User: My target is an ABM domain-containing protein from Rhodobacterales, and my binder is an antibody Fv.

Target: MTQQVAETVTFTLNAGVTPEQFITLSQASEGFVRSNPGFVFRRLSCGSDGSWTDTVIWKDMQTALEVADSFGKQDFAPALMAAIAPDSVSIRHETILWTLAPN

Starting design: VH: QVQLVQSGAEVKKPGASVKVSCKASGYTFTDYYMNWVRQAPRQGLEWMGMIGPNNGKTRYAQKFKDRVTMTRDTSTSTVYMELSSLRSEDTAVYYCARSGFGYLFGNMLDYWGQGTLVTVSS VL: DIVMTQTPLSLSVTPGQPASISCRSSESLDISDGIAQLYWYLHKPGQPPQLLIYLVSYRYSGVPDRFSGSGSGTDFTLKISRVEAEDVGVYYCMQSHDYPYTFGGGTKVEIK

What is the site like?

Reply: It spans helices bearing L65, F71, P78, M81 and P86, and a strand running from S90 to H93. Target residues have no prefix, while H: and L: mark the binder's heavy and light chains, each numbered sequentially. The structures and binding outcomes here all come from computational prediction, not measurement.

User: Can the H:F101L/L:S32I variant out-bind the starting design?

Reply: No, it is predicted to fall short. In CDR-H3, H:F101 rests against L65, A68 and H93, while L:S32 in CDR-L1 grazes P78. The variant cannot be placed reliably, so neither substitution can be singled out.

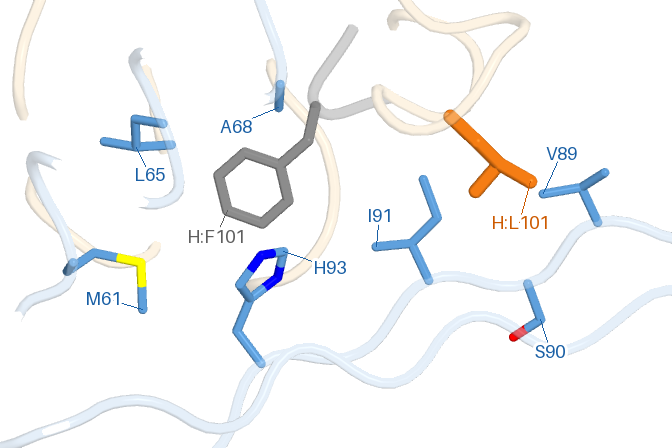
H:F101L laid onto the earlier pose near L65, A68 and H93, with the old side chain gray, the new one orange and target residues blue. The close-ups each come from a single predicted structure, whose polar contacts are dashed; the text follows the consensus of the predictions, so the two can differ.

User: Does L:S61G improve binding?

Reply: No, predicted binding is neither better nor worse. Glycine removes this CDR-L2 serine's hydrogen bond to D87, and H:P53 loses touch with L65, so both contacts seem dispensable here.

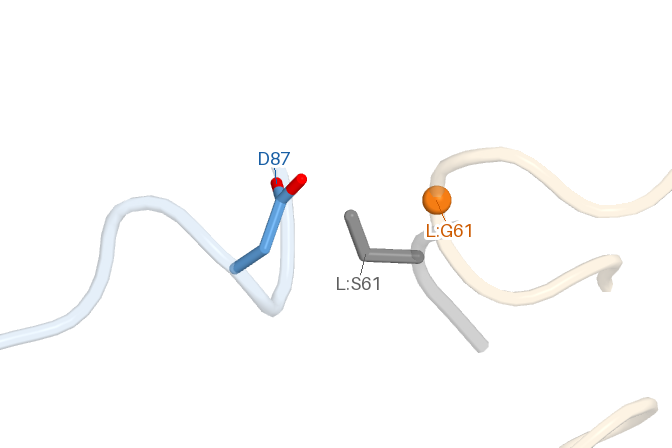
L:S61G beside target D87.

User: Does H:P53V/H:L104N weaken the interaction?

Reply: Yes, the modelled interaction weakens, and no dependable pose emerges. H:P53 in CDR-H2 normally meets L65, and H:L104 in CDR-H3 nestles among F71, L80 and M81. A polar amide probably suits that greasy patch poorly, though either substitution could contribute.

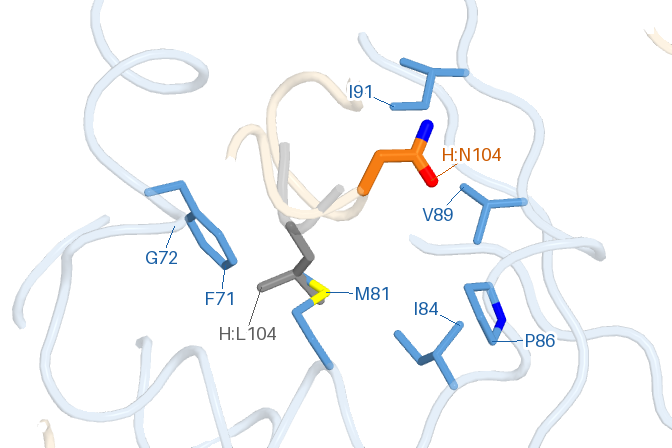
H:L104N near target F71, M81 and I84.

User: Can H:N55V/H:L104E out-bind the start?

Reply: No, it falls short in the prediction, with its placement uncertain. H:N55 in CDR-H2 has no stable contact to lose, so the likelier cost is burying a charge where H:L104 meets hydrophobic side chains.

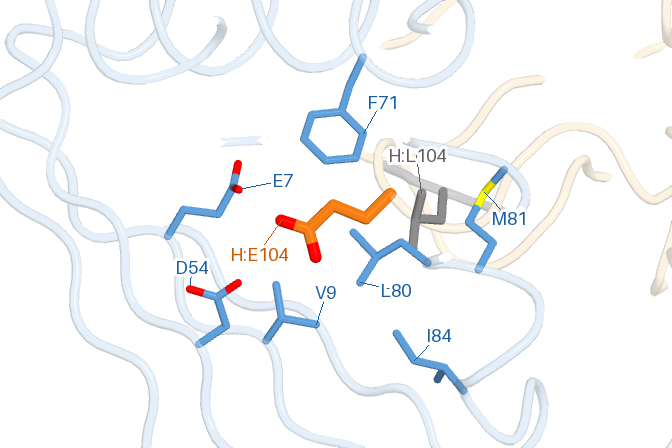
H:L104E near target F71, L80 and M81.

User: Is H:D31K/L:Y99H an improvement?

Reply: No, it is a predicted regression. H:D31 in CDR-H1 lies against I91 and R92 and hydrogen-bonds to the H93 backbone, whereas L:Y99 in CDR-L3 only brushes D69. Lysine might be repelled by R92, but there is no trustworthy pose to confirm that.

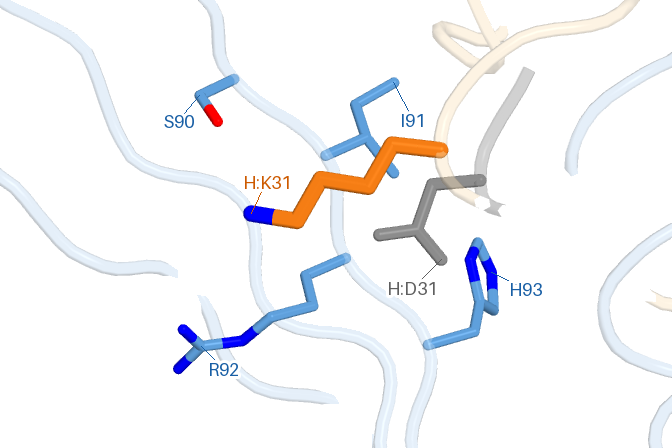
H:D31K laid onto the earlier pose beside target I91, R92 and H93.

User: Does L:S32Y weaken the interaction?

Reply: Yes, it is expected to. The serine sits at the edge of P78, where an aromatic ring may be too bulky. That would also fit the earlier isoleucine variant, although neither has a reliable pose.

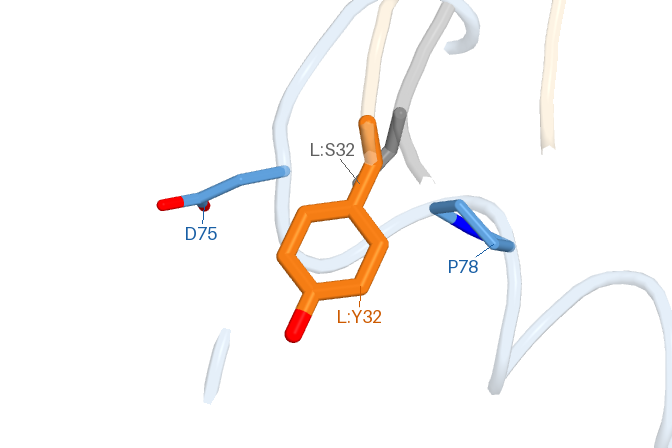
L:S32Y near target D75 and P78.

User: Can H:Y33K/L:Y99H out-bind the start?

Reply: No, the prediction is a tie, so the start remains the best design so far. In CDR-H1, H:K33 trades glancing contacts with L65 and D69 for a salt bridge to D69, while L:H99 makes no lasting contact. Losses elsewhere, including H:D31's bond to the H93 backbone, may offset the gain. With L:Y99H tolerated here, H:D31K looks the likelier cause of the earlier regression.

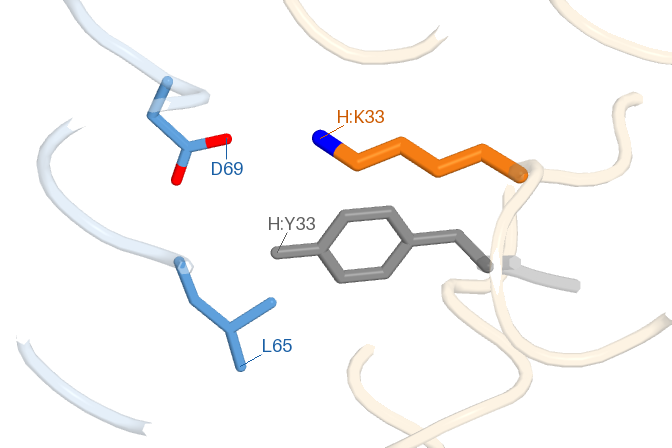
H:Y33K beside target L65 and D69.

User: Does H:D110M improve binding?

Reply: Yes, it is a predicted improvement and is carried forward. The CDR-H3 aspartate has no steady partner on the target, but methionine reaches P86 and D87. A flexible, uncharged side chain plausibly suits a proline ring and an acidic neighbour better. The pose also shifts: H:Y103 gains a hydrogen bond to E7, while H:D31 releases R92 and the H93 backbone.

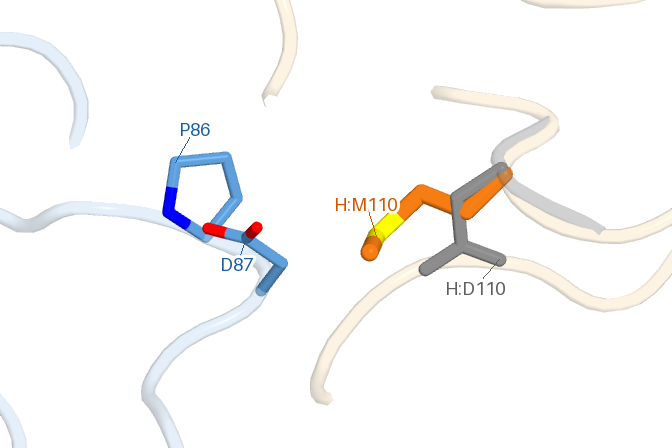
H:D110M beside target P86 and D87, with the old binder laid onto the new pose.

User: Does H:L104F weaken that design's interaction?

Reply: Yes, computed binding weakens. Leucine touches F71, A77, L80 and M81, whereas phenylalanine keeps only F71 and picks up V9. H:Y103 also loses its backbone hydrogen bond with G72. Shape seems to matter here as well as hydrophobicity.

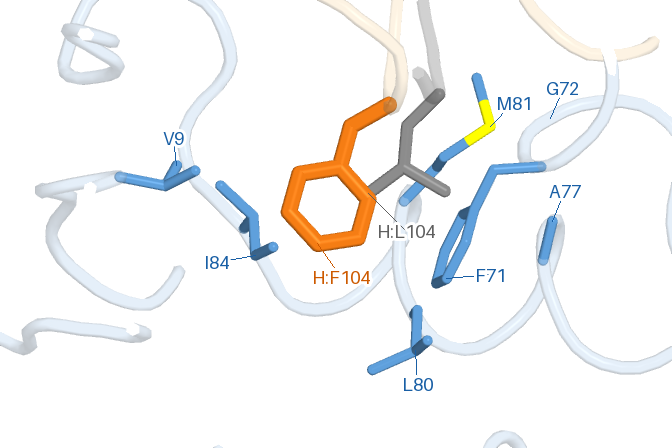
H:L104F among target V9, F71, L80 and M81.

User: Can H:F105T/L:I35R out-bind the best design so far?

Reply: No, it is predicted to fall short. H:F105 in CDR-H3 covers M81, I84 and P86, but threonine scarcely reaches M81, and the pose moves. In CDR-L1, L:R35 keeps the P78 contact and adds A79, so the lost aromatic ring is the more likely cause.

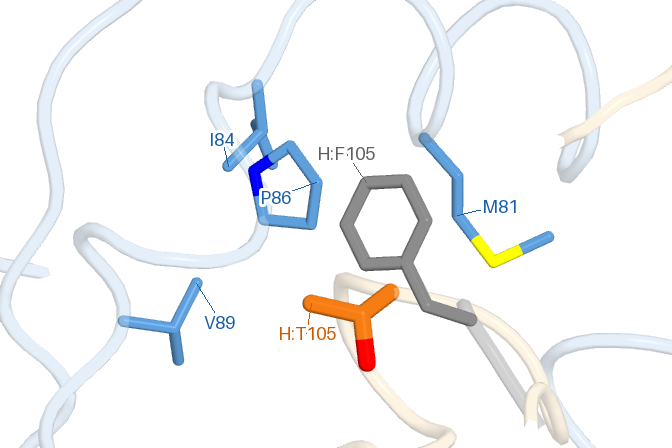
H:F105T near target M81, I84 and P86.

User: Is L:I35Y/L:Q37Y an improvement?

Reply: Yes, modelled binding improves, and both CDR-L1 substitutions are kept. L:Y35 extends isoleucine's contact with P78 to A79 and A82. Where glutamine only skims M81, L:Y37 presses against it and hydrogen-bonds to the G72 backbone. L:S32 also gains a bond to the D75 backbone. The broad rings probably cover this helical surface better, though their contributions cannot be separated.

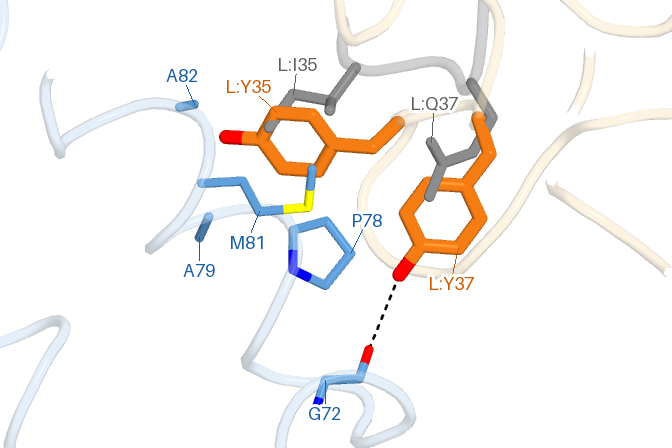
L:I35Y/L:Q37Y with target G72, P78, A79, M81 and A82.

User: Does L:Y54E/L:Y58E weaken the interaction?

Reply: Yes, it is predicted to weaken greatly. The framework residue L:Y54 hydrogen-bonds to N14 and leans on P86, while L:Y58 in CDR-L2 covers A82. Glutamates presumably replace that largely nonpolar packing poorly, but the variant's placement is too uncertain to show how.

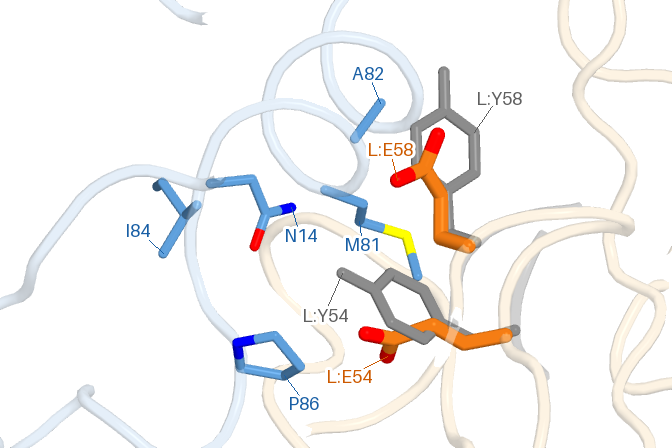
L:Y54E/L:Y58E laid onto the earlier pose near target N14, A82 and P86.

User: Can H:F101P out-bind the best design so far?

Reply: Yes, in the prediction it can, and it is carried forward. H:F101 now lies against V9, V89 and I91, and proline retains V89 and I91. H:Y103 leaves E7 and A68 for V9, H:Y32 meets I91, and H:D31 hydrogen-bonds to H93. The compact, rigid proline may shape CDR-H3 so that CDR-H1 can settle against the strand.

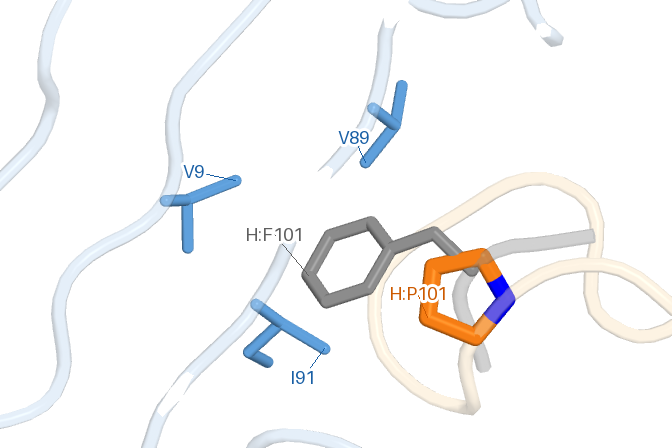
H:F101P near target V9, V89 and I91.

User: Does H:T28A/H:L104N improve binding?

Reply: No, it is a large predicted regression. In CDR-H1, H:T28 and its alanine replacement both just graze I91. H:N104 keeps F71 and M81 but loses A77 and L80, and the backbone bond between H:Y103 and G72 disappears. This again suggests that the patch favors leucine.

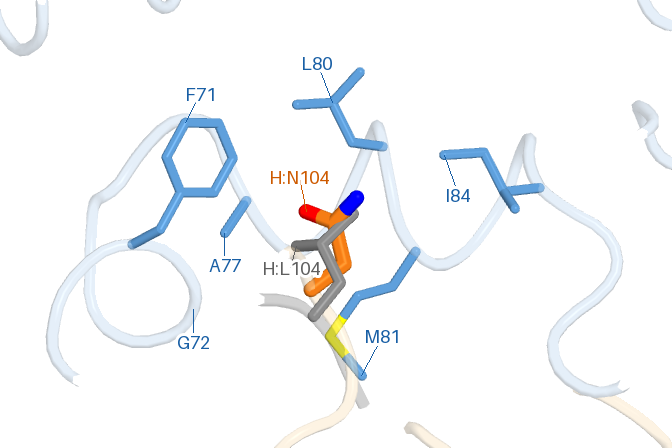
H:L104N among target F71, A77, L80 and M81.

User: Does L:Y35R/L:Y39F weaken the interaction?

Reply: No, the modelled interaction is essentially unaffected, and neither substitution is kept. Arginine covers P78, A79 and A82 as tyrosine does, perhaps using its long aliphatic stem. L:Y39F, also in CDR-L1, gives up only a faint touch on M81.

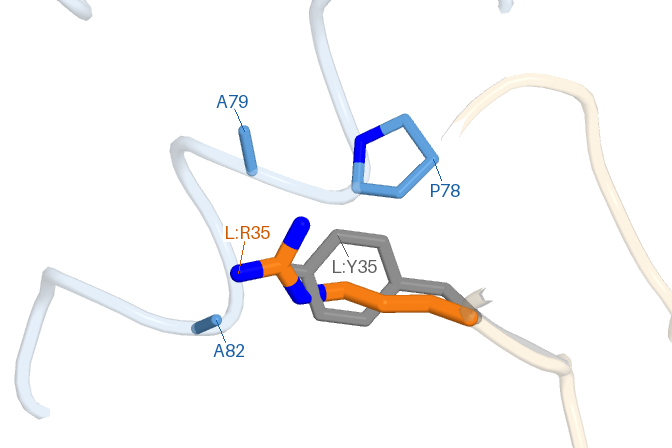
L:Y35R beside target P78, A79 and A82.

User: Can H:T28W/H:G52L out-bind the best design so far?

Reply: Yes, it is predicted to, and both substitutions stay. Where threonine hardly reaches I91, H:W28 hydrogen-bonds to S90 and lies against R92, as suits an indole with its NH donor and broad face. In CDR-H2, H:L52 makes a hydrophobic contact with L65 that glycine lacks. H:D31 also regains R92 and the H93 backbone, and H:Y32 bonds to the I91 backbone. Either substitution, or both, could explain the gain.

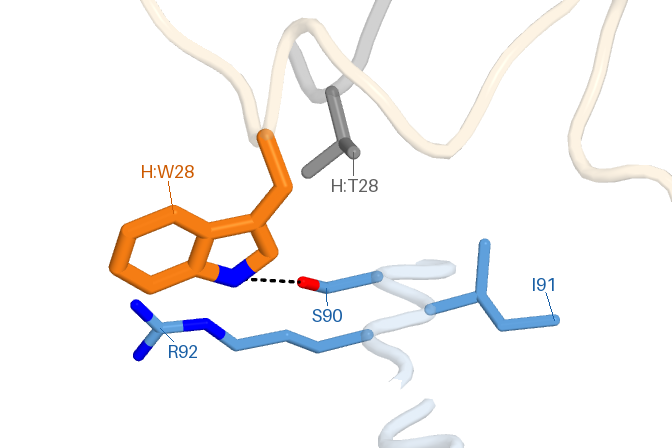
H:T28W beside target S90, I91 and R92.

User: Which design is best overall?

Reply: It is the one carrying H:T28W/H:G52L/H:F101P/H:D110M/L:I35Y/L:Q37Y. Its predicted binding is far better than the start's, and its interface is modelled with confidence.

Final design: VH: QVQLVQSGAEVKKPGASVKVSCKASGYWFTDYYMNWVRQAPRQGLEWMGMILPNNGKTRYAQKFKDRVTMTRDTSTSTVYMELSSLRSEDTAVYYCARSGPGYLFGNMLMYWGQGTLVTVSS VL: DIVMTQTPLSLSVTPGQPASISCRSSESLDISDGYAYLYWYLHKPGQPPQLLIYLVSYRYSGVPDRFSGSGSGTDFTLKISRVEAEDVGVYYCMQSHDYPYTFGGGTKVEIK

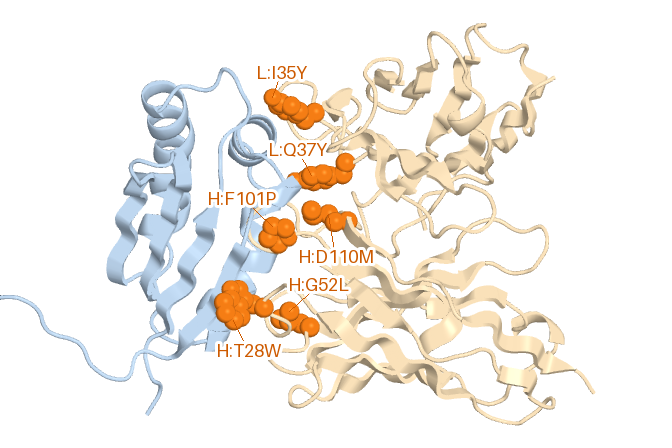
The whole final complex, with the target pale blue, the binder pale orange and side chains that differ from the start as orange spheres.

User: What does this target want from a binder?

Reply: The predictions favor a hydrophobic CDR-H3 at the centre: leucine at H:104 against F71, A77, L80 and M81, and phenylalanine at H:105 over M81, I84, P86 and V89. Beside them, they favor proline at H:101 against V89 and I91, and methionine at H:110 reaching P86 and D87.

Around that core, the favored design holds the S90 to H93 strand with H:W28, H:D31 and H:Y32, which combine packing with hydrogen bonds, and meets L65 with H:L52. Its light chain covers the helical surface with tyrosines at L:35, L:37, L:54 and L:58, though arginine appears acceptable at L:35. Several of these preferences rest on paired substitutions, so they are less certain individually.

The predictions argue against aromatic, polar or charged replacements at H:104, bulk at L:32, and glutamates at L:54 and L:58 together. A small polar residue at H:105 and a positive charge at H:31 are probably also best avoided.